# Side-chain swaps in a nanobody against a bacterial DUF1993 protein

The starting design is a 120-residue nanobody (VHH), modelled with all three CDR loops against a bacterial DUF1993 domain-containing protein. All structures here are predictions, and each reported effect rests on a computed assessment of the interface rather than a measurement.

Target sequence: MTLSMYQASVPVFLRALSNLQHVLRKGEAHAEARKYDPTLLLQGRLTVDMLPLTRQVQIATDMAKNGCARLAGVDPLKFEDNETSFAELHARIDRAVEYIKSFKAAQIDGSETRAVTIKTRSGEQHFEGEGYLLHFVIPNLFFHCTTAYAILREAGADLGKIDFIGKS

Starting nanobody: EVQLVESGGGLVQPGGSLRLSCTTSTSLSTILAMGWYRQAPGKQRELVASISHNGYTDYADSMKGRFTISRDNARNTVFLEMNNLTTEDTAVYYCNARLFGKRGGLDSYWGQGTQVTVSS

Predicted complex (target, then binder):
Amino acid sequence: MTLSMYQASVPVFLRALSNLQHVLRKGEAHAEARKYDPTLLLQGRLTVDMLPLTRQVQIATDMAKNGCARLAGVDPLKFEDNETSFAELHARIDRAVEYIKSFKAAQIDGSETRAVTIKTRSGEQHFEGEGYLLHFVIPNLFFHCTTAYAILREAGADLGKIDFIGKS
Amino acid sequence: EVQLVESGGGLVQPGGSLRLSCTTSTSLSTILAMGWYRQAPGKQRELVASISHNGYTDYADSMKGRFTISRDNARNTVFLEMNNLTTEDTAVYYCNARLFGKRGGLDSYWGQGTQVTVSS
């Protein structure tokens, strides 16, 4: 049995986003327990040149959402980056999950050699589907999920590795 | 707010063809689904065709094989190609757009409609 492109993408993305929601809930609960406005956490960053929590979540959802669509050969649905609360970040994750679930395995399987082009600040990057998934999407998704986790952990939230990885 | 402008309606003979257009005020890249609906005199509005952002199309049974929905993302336009028209296709045709709401759920927007009349 070989791992399909669908099995390596959609279930992985959905689990990562579910775990991200869990991490965010624990971060919000920390602020509530400490009796400060949870929205203060949204501007938290690990250092001056790293993006704040809100942007980490926005980018994580974009990596999963856009990754799924591009593997299916579809231009990604665009989300506006305008969240200002935990409730809105959760709603964004919910929309990403709903969108990802709308793709069928038949749209994604066989995408190993599908041409994928993305636009970056420095120009276009060109991939085939397997390289795009393994070397661009997955590393970026977990980088931003991990950074969101780390921002909240550094702020004092009761988070451990199991919260990030999730239970099997 | 999303504005939708339909065009391409008019008078056509039975067996004829028309192409309807719907241009949106926002990028099609933000729209979850576009659709064409119609309302004949004395009848309720009914789905004609829809196209989702993920590429799926859906057609009412009576339109299959005669009507084709398509989109042009560069022009923010959705088209309805209508072929082999009959007098029963006479109606006002409305464009519809559905988007995710910021707080969840779906927001729905409608155009003003364009008249299609099939008459000898």

Numbering is sequential along each chain, not by an antibody scheme. In CDR1, Ser29 and Thr30 meet target Lys78. In CDR2, His53 rests against target Pro76 and Leu77 and hydrogen-bonds to Tyr99, while Asn54 and Tyr56 hydrogen-bond to target Ser102 and Gln107, respectively. In CDR3, Phe100 lies against target Leu77, Phe79, Arg95 and Glu98, and Lys102 and Arg103 form salt bridges with target Glu88.

Each mutant is compared with its parent, the best design up to that point.

## p.Phe100Ile

With p.Phe100Ile, predicted binding is reduced. The mutant cannot be placed on the target with confidence, so its contacts are unknown. A smaller, branched side chain probably cannot cover the surface that the flat ring spans between target Leu77, Phe79, Arg95 and Glu98.

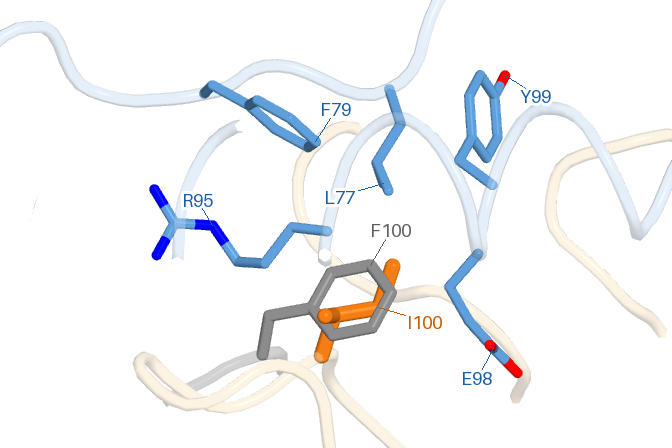
p.Phe100Ile near target Leu77, Phe79 and Arg95, with the old side chain gray, the new one orange and target residues blue. Only one of the repeated predictions is pictured each time, with dashes for its possible hydrogen bonds; the discussion ignores those that don't recur across predictions.

## p.Asn54His

The p.Asn54His swap leaves predicted binding essentially unchanged. Histidine keeps a hydrogen bond to target Ser102 and the contact with Phe103, though the bond to the Ser102 backbone is lost. One compact polar group appears able to replace the other, and the parent stays.

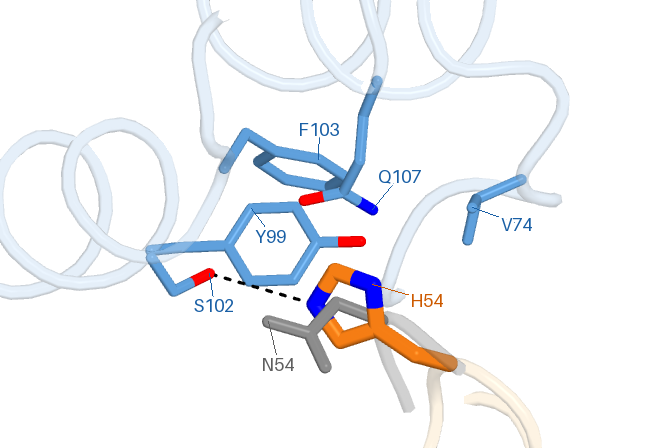
p.Asn54His beside target Ser102 and Phe103.

## p.Leu32Phe, p.Asn54His and p.Tyr56Trp

Together, p.Leu32Phe, p.Asn54His and p.Tyr56Trp are expected to enhance affinity, and this mutant becomes the parent. Where Leu32 only grazed target Leu77, Phe32 lies along the helix at Glu98, Tyr99 and Ser102. His54 retains the Ser102 bonds and Phe103 contact of asparagine, adding contact with target Val74 and a hydrogen bond to Gln107. Trp56 gives up the tyrosine's hydrogen bond but spreads across target Lys104 and Gln107.

Elsewhere, binder His53 settles more closely against target Tyr99, and binder Lys102 loses its salt bridge to Glu88. Broader aromatic coverage plausibly outweighs that loss, although no single swap can be credited.

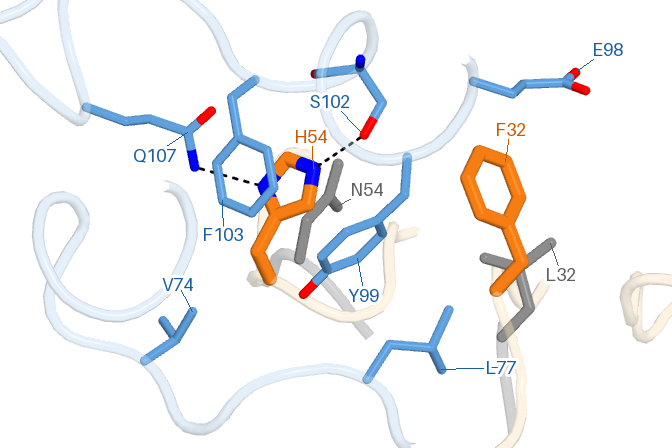
p.Asn54His and p.Leu32Phe among target Val74, Glu98, Tyr99, Ser102 and Gln107.

## p.Phe100Tyr

The p.Phe100Tyr mutant is expected to be a much weaker binder. The parent's ring sits against target Leu77, Arg95, Glu98 and Tyr99, but no reliable arrangement emerges for tyrosine. Aromaticity alone seems insufficient: the added hydroxyl may lack room or a bonding partner.

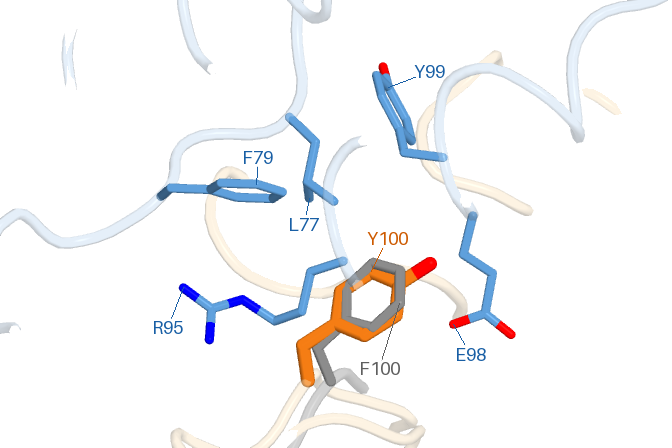
p.Phe100Tyr with target Leu77, Arg95, Glu98 and Tyr99.

## p.Ser29Asp

Predicted binding is about the same with p.Ser29Asp. In this parent, Ser29 only brushes target Leu77 and Lys78, whereas aspartate lies against Lys78, forming a salt bridge and a backbone-to-backbone hydrogen bond. These may be too exposed to water to add much, and the swap is not kept.

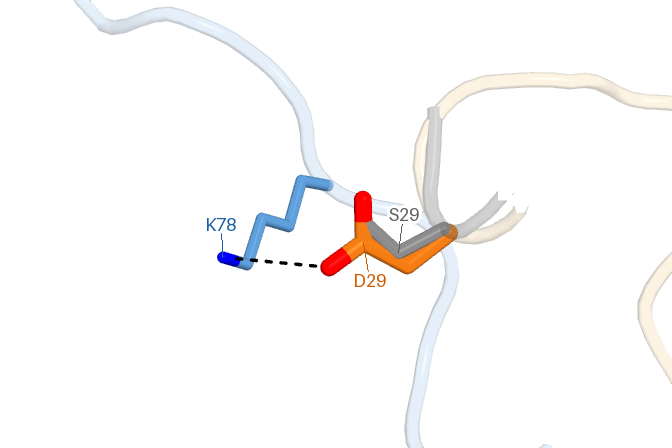
p.Ser29Asp next to target Lys78.

## p.His54Gln, p.Phe100Val and p.Arg103His

Combining p.His54Gln, p.Phe100Val and p.Arg103His makes predicted binding far weaker, with no dependable model of the complex. The swaps replace the histidine bonded to target Ser102 and Gln107, the ring beside Leu77, and an arginine that only skims Ala91. Valine is a likely contributor, given the isoleucine result, but the effects cannot be separated.

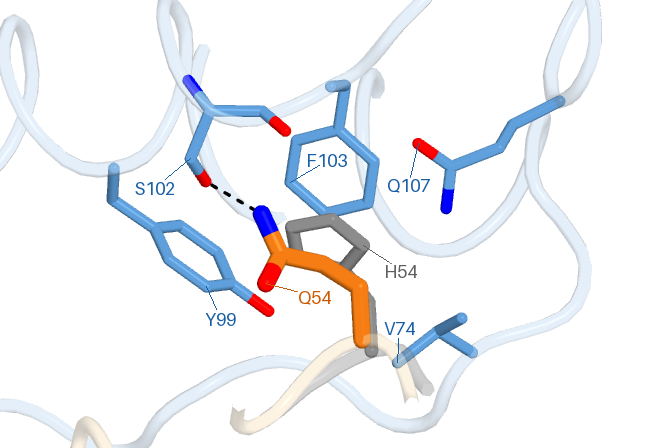
p.His54Gln near target Ser102, Phe103 and Gln107.

## p.Ser29Asn

For p.Ser29Asn, predicted binding is effectively unchanged. Asparagine turns a glancing contact into a backbone-to-backbone hydrogen bond with target Lys78, while binder Phe32 loses contact with Glu98. As with aspartate, a closer approach to Lys78 brings no net benefit, so serine stays.

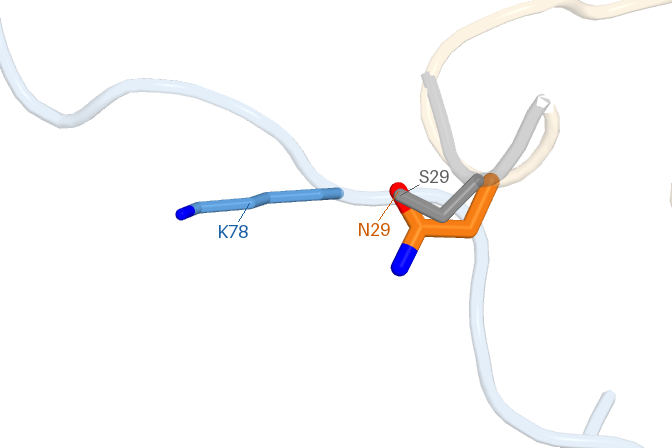
p.Ser29Asn alongside target Lys78.

## p.Phe100Leu

The p.Phe100Leu swap is expected to reduce affinity sharply. The mutant's position on the target is uncertain. Leucine is hydrophobic too, so the site around target Leu77, Arg95 and Tyr99 appears to need the particular size and flatness of phenylalanine.

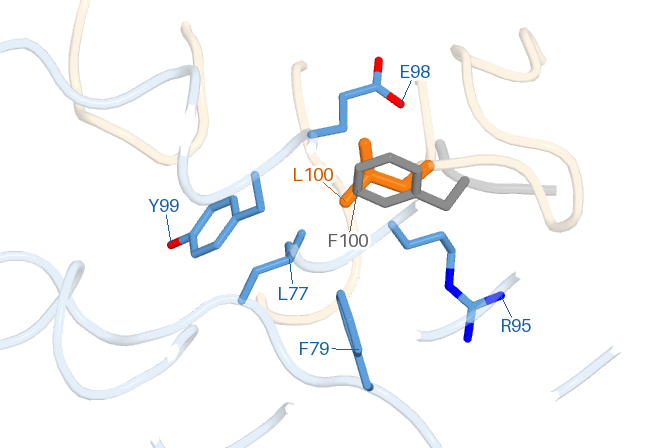
p.Phe100Leu amid target Leu77, Phe79, Arg95 and Tyr99.

## p.His54Phe

Predicted binding is greatly reduced by p.His54Phe, and no trustworthy complex is obtained. Phenylalanine might suit target Val74 and Phe103, but it cannot make histidine's side-chain hydrogen bonds in the site lined by Ser102 and Gln107. It is also bulkier, and either difference could matter.

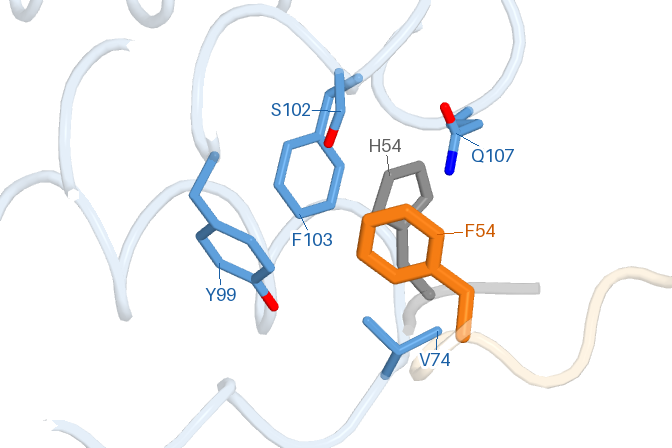
p.His54Phe with target Val74, Ser102, Phe103 and Gln107.

## p.Phe32Leu, p.Trp56Asn and p.Gly105Arg

The mutant carrying p.Phe32Leu, p.Trp56Asn and p.Gly105Arg is expected to be a far weaker binder. It has no credible docked structure. The rings covering target Glu98, Tyr99, Ser102, Lys104 and Gln107 are removed, and arginine replaces a CDR3 glycine with no consistent target contact. Lost coverage is a reasonable explanation, but altered loop shape could also contribute.

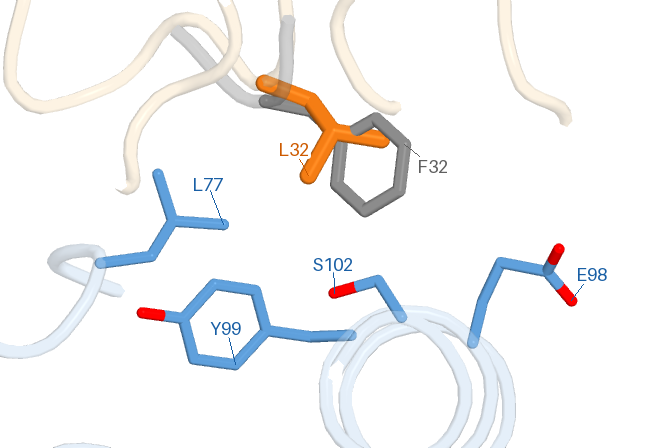
p.Phe32Leu near target Glu98, Tyr99 and Ser102.

## p.Gly101Asn

With p.Gly101Asn, predicted binding is much stronger, and the mutant becomes the parent. The contacts do not explain this, since glycine and asparagine both make only marginal contact with target Arg95. Replacing a flexible glycine may steady CDR3 next to Phe100.

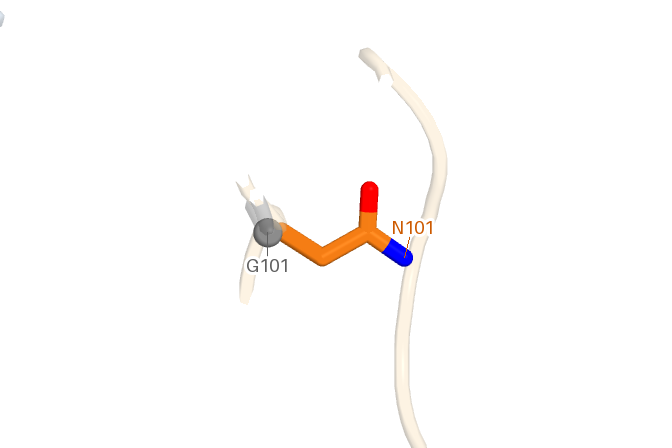
p.Gly101Asn, with no target residue close enough to be drawn.

## p.Thr30Asp

The p.Thr30Asp swap is expected to enhance affinity and is carried forward. Both residues at this CDR1 position merely graze target Leu77, so direct contacts again offer no explanation. Longer-range attraction to target Lys78 or a change in loop conformation is conceivable.

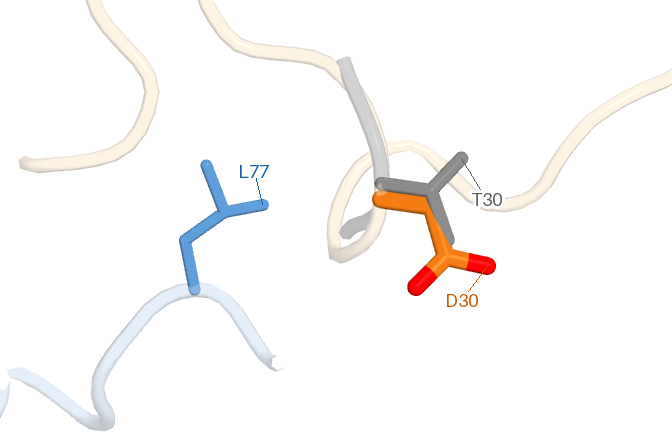
p.Thr30Asp near target Leu77.

## p.His54Tyr

Predicted binding is far weaker with p.His54Tyr. In the parent, histidine nestles against target Val74, Ser102 and Phe103 and hydrogen-bonds to Ser102 and Gln107; the mutant yields no convincing placement. Taken with phenylalanine, this suggests that a hydroxyl cannot rescue a larger ring, and that the site needs polar atoms at shorter reach.

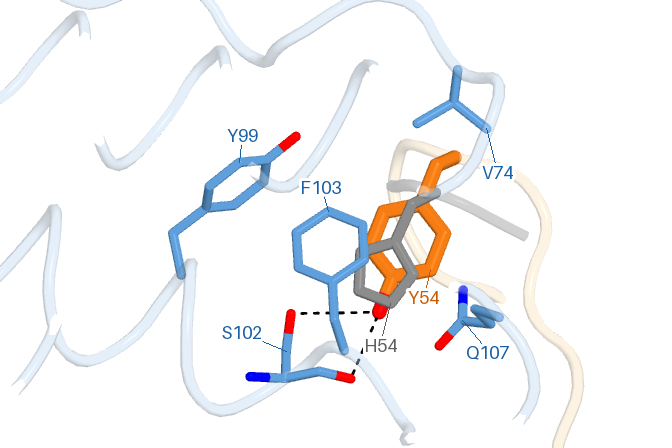
p.His54Tyr among target Val74, Ser102, Phe103 and Gln107.

## p.Trp56Leu

The p.Trp56Leu mutant is expected to be a weaker binder. Leucine still meets target Lys104 and Gln107 but misses Ala106, which tryptophan reaches in this parent, and binder Phe32 loses contact with Glu98. The broad indole probably covers this patch better, so it stays.

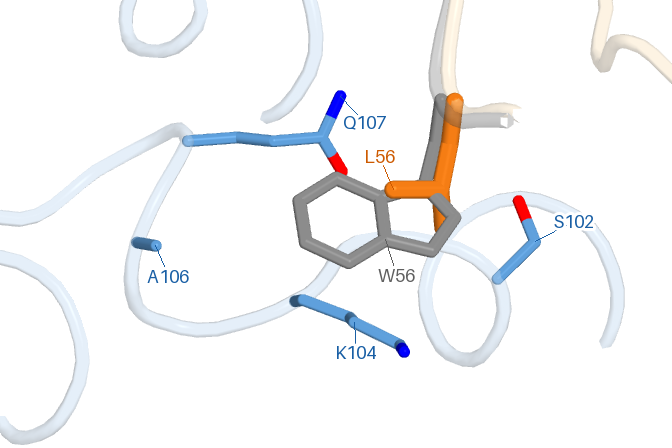
p.Trp56Leu beside target Lys104, Ala106 and Gln107.

## p.Phe32Leu, p.Trp56Asn and p.Asn101Gly

When p.Phe32Leu, p.Trp56Asn and p.Asn101Gly are combined, predicted binding is severely reduced. The complex cannot be modelled reliably. Both rings are removed again, along with Asn101, whose backbone hydrogen-bonds to target Arg95 in this parent. The result agrees with the earlier changes at these positions but does not apportion the loss.

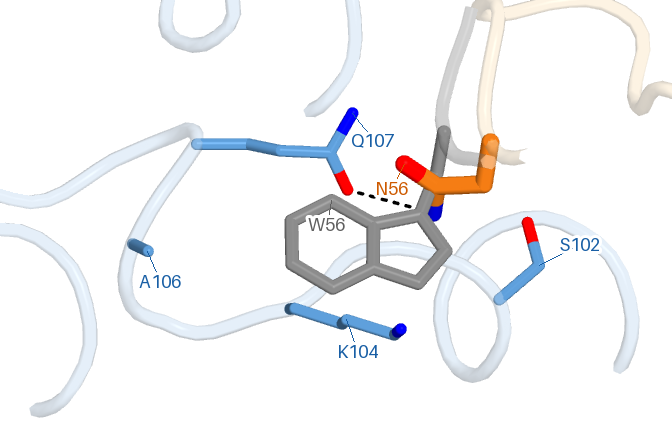
p.Trp56Asn near target Lys104, Ala106 and Gln107.

## The final design and what the target favors

The best design carries p.Thr30Asp, p.Leu32Phe, p.Asn54His, p.Tyr56Trp and p.Gly101Asn. It has a confidently modelled interface and is expected to be a much stronger binder than the starting nanobody.

Final nanobody: EVQLVESGGGLVQPGGSLRLSCTTSTSLSDIFAMGWYRQAPGKQRELVASISHHGWTDYADSMKGRFTISRDNARNTVFLEMNNLTTEDTAVYYCNARLFNKRGGLDSYWGQGTQVTVSS

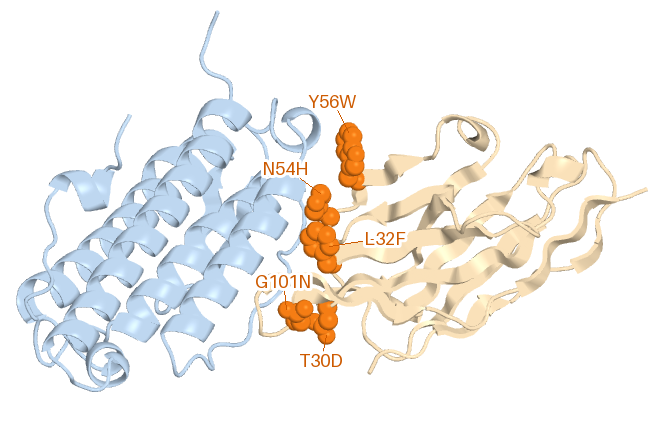
The final complex, with the target pale blue, the binder pale orange and side chains that differ from the start as orange spheres.

The predictions favor aromatic coverage of the target helix around Arg95 to Ser102 and its neighboring loops. Binder position 100 is best as phenylalanine, set against target Leu77, Phe79, Arg95, Glu98 and Tyr99. Position 54 needs a compact hydrogen-bonding side chain, histidine or asparagine, facing target Ser102. Position 56 prefers tryptophan to leucine across target Lys104, Ala106 and Gln107. Binder Phe32 and His53 both meet target Tyr99, though neither is tested alone.

Asparagine at 101 and aspartate at 30 are also favored, for reasons the contacts leave open, while extra bonds from position 29 to target Lys78 bring no predicted gain. The changes to avoid are aliphatic residues or tyrosine at 100, phenylalanine or tyrosine at 54, glycine at 101, and shrinking positions 32 and 56 together.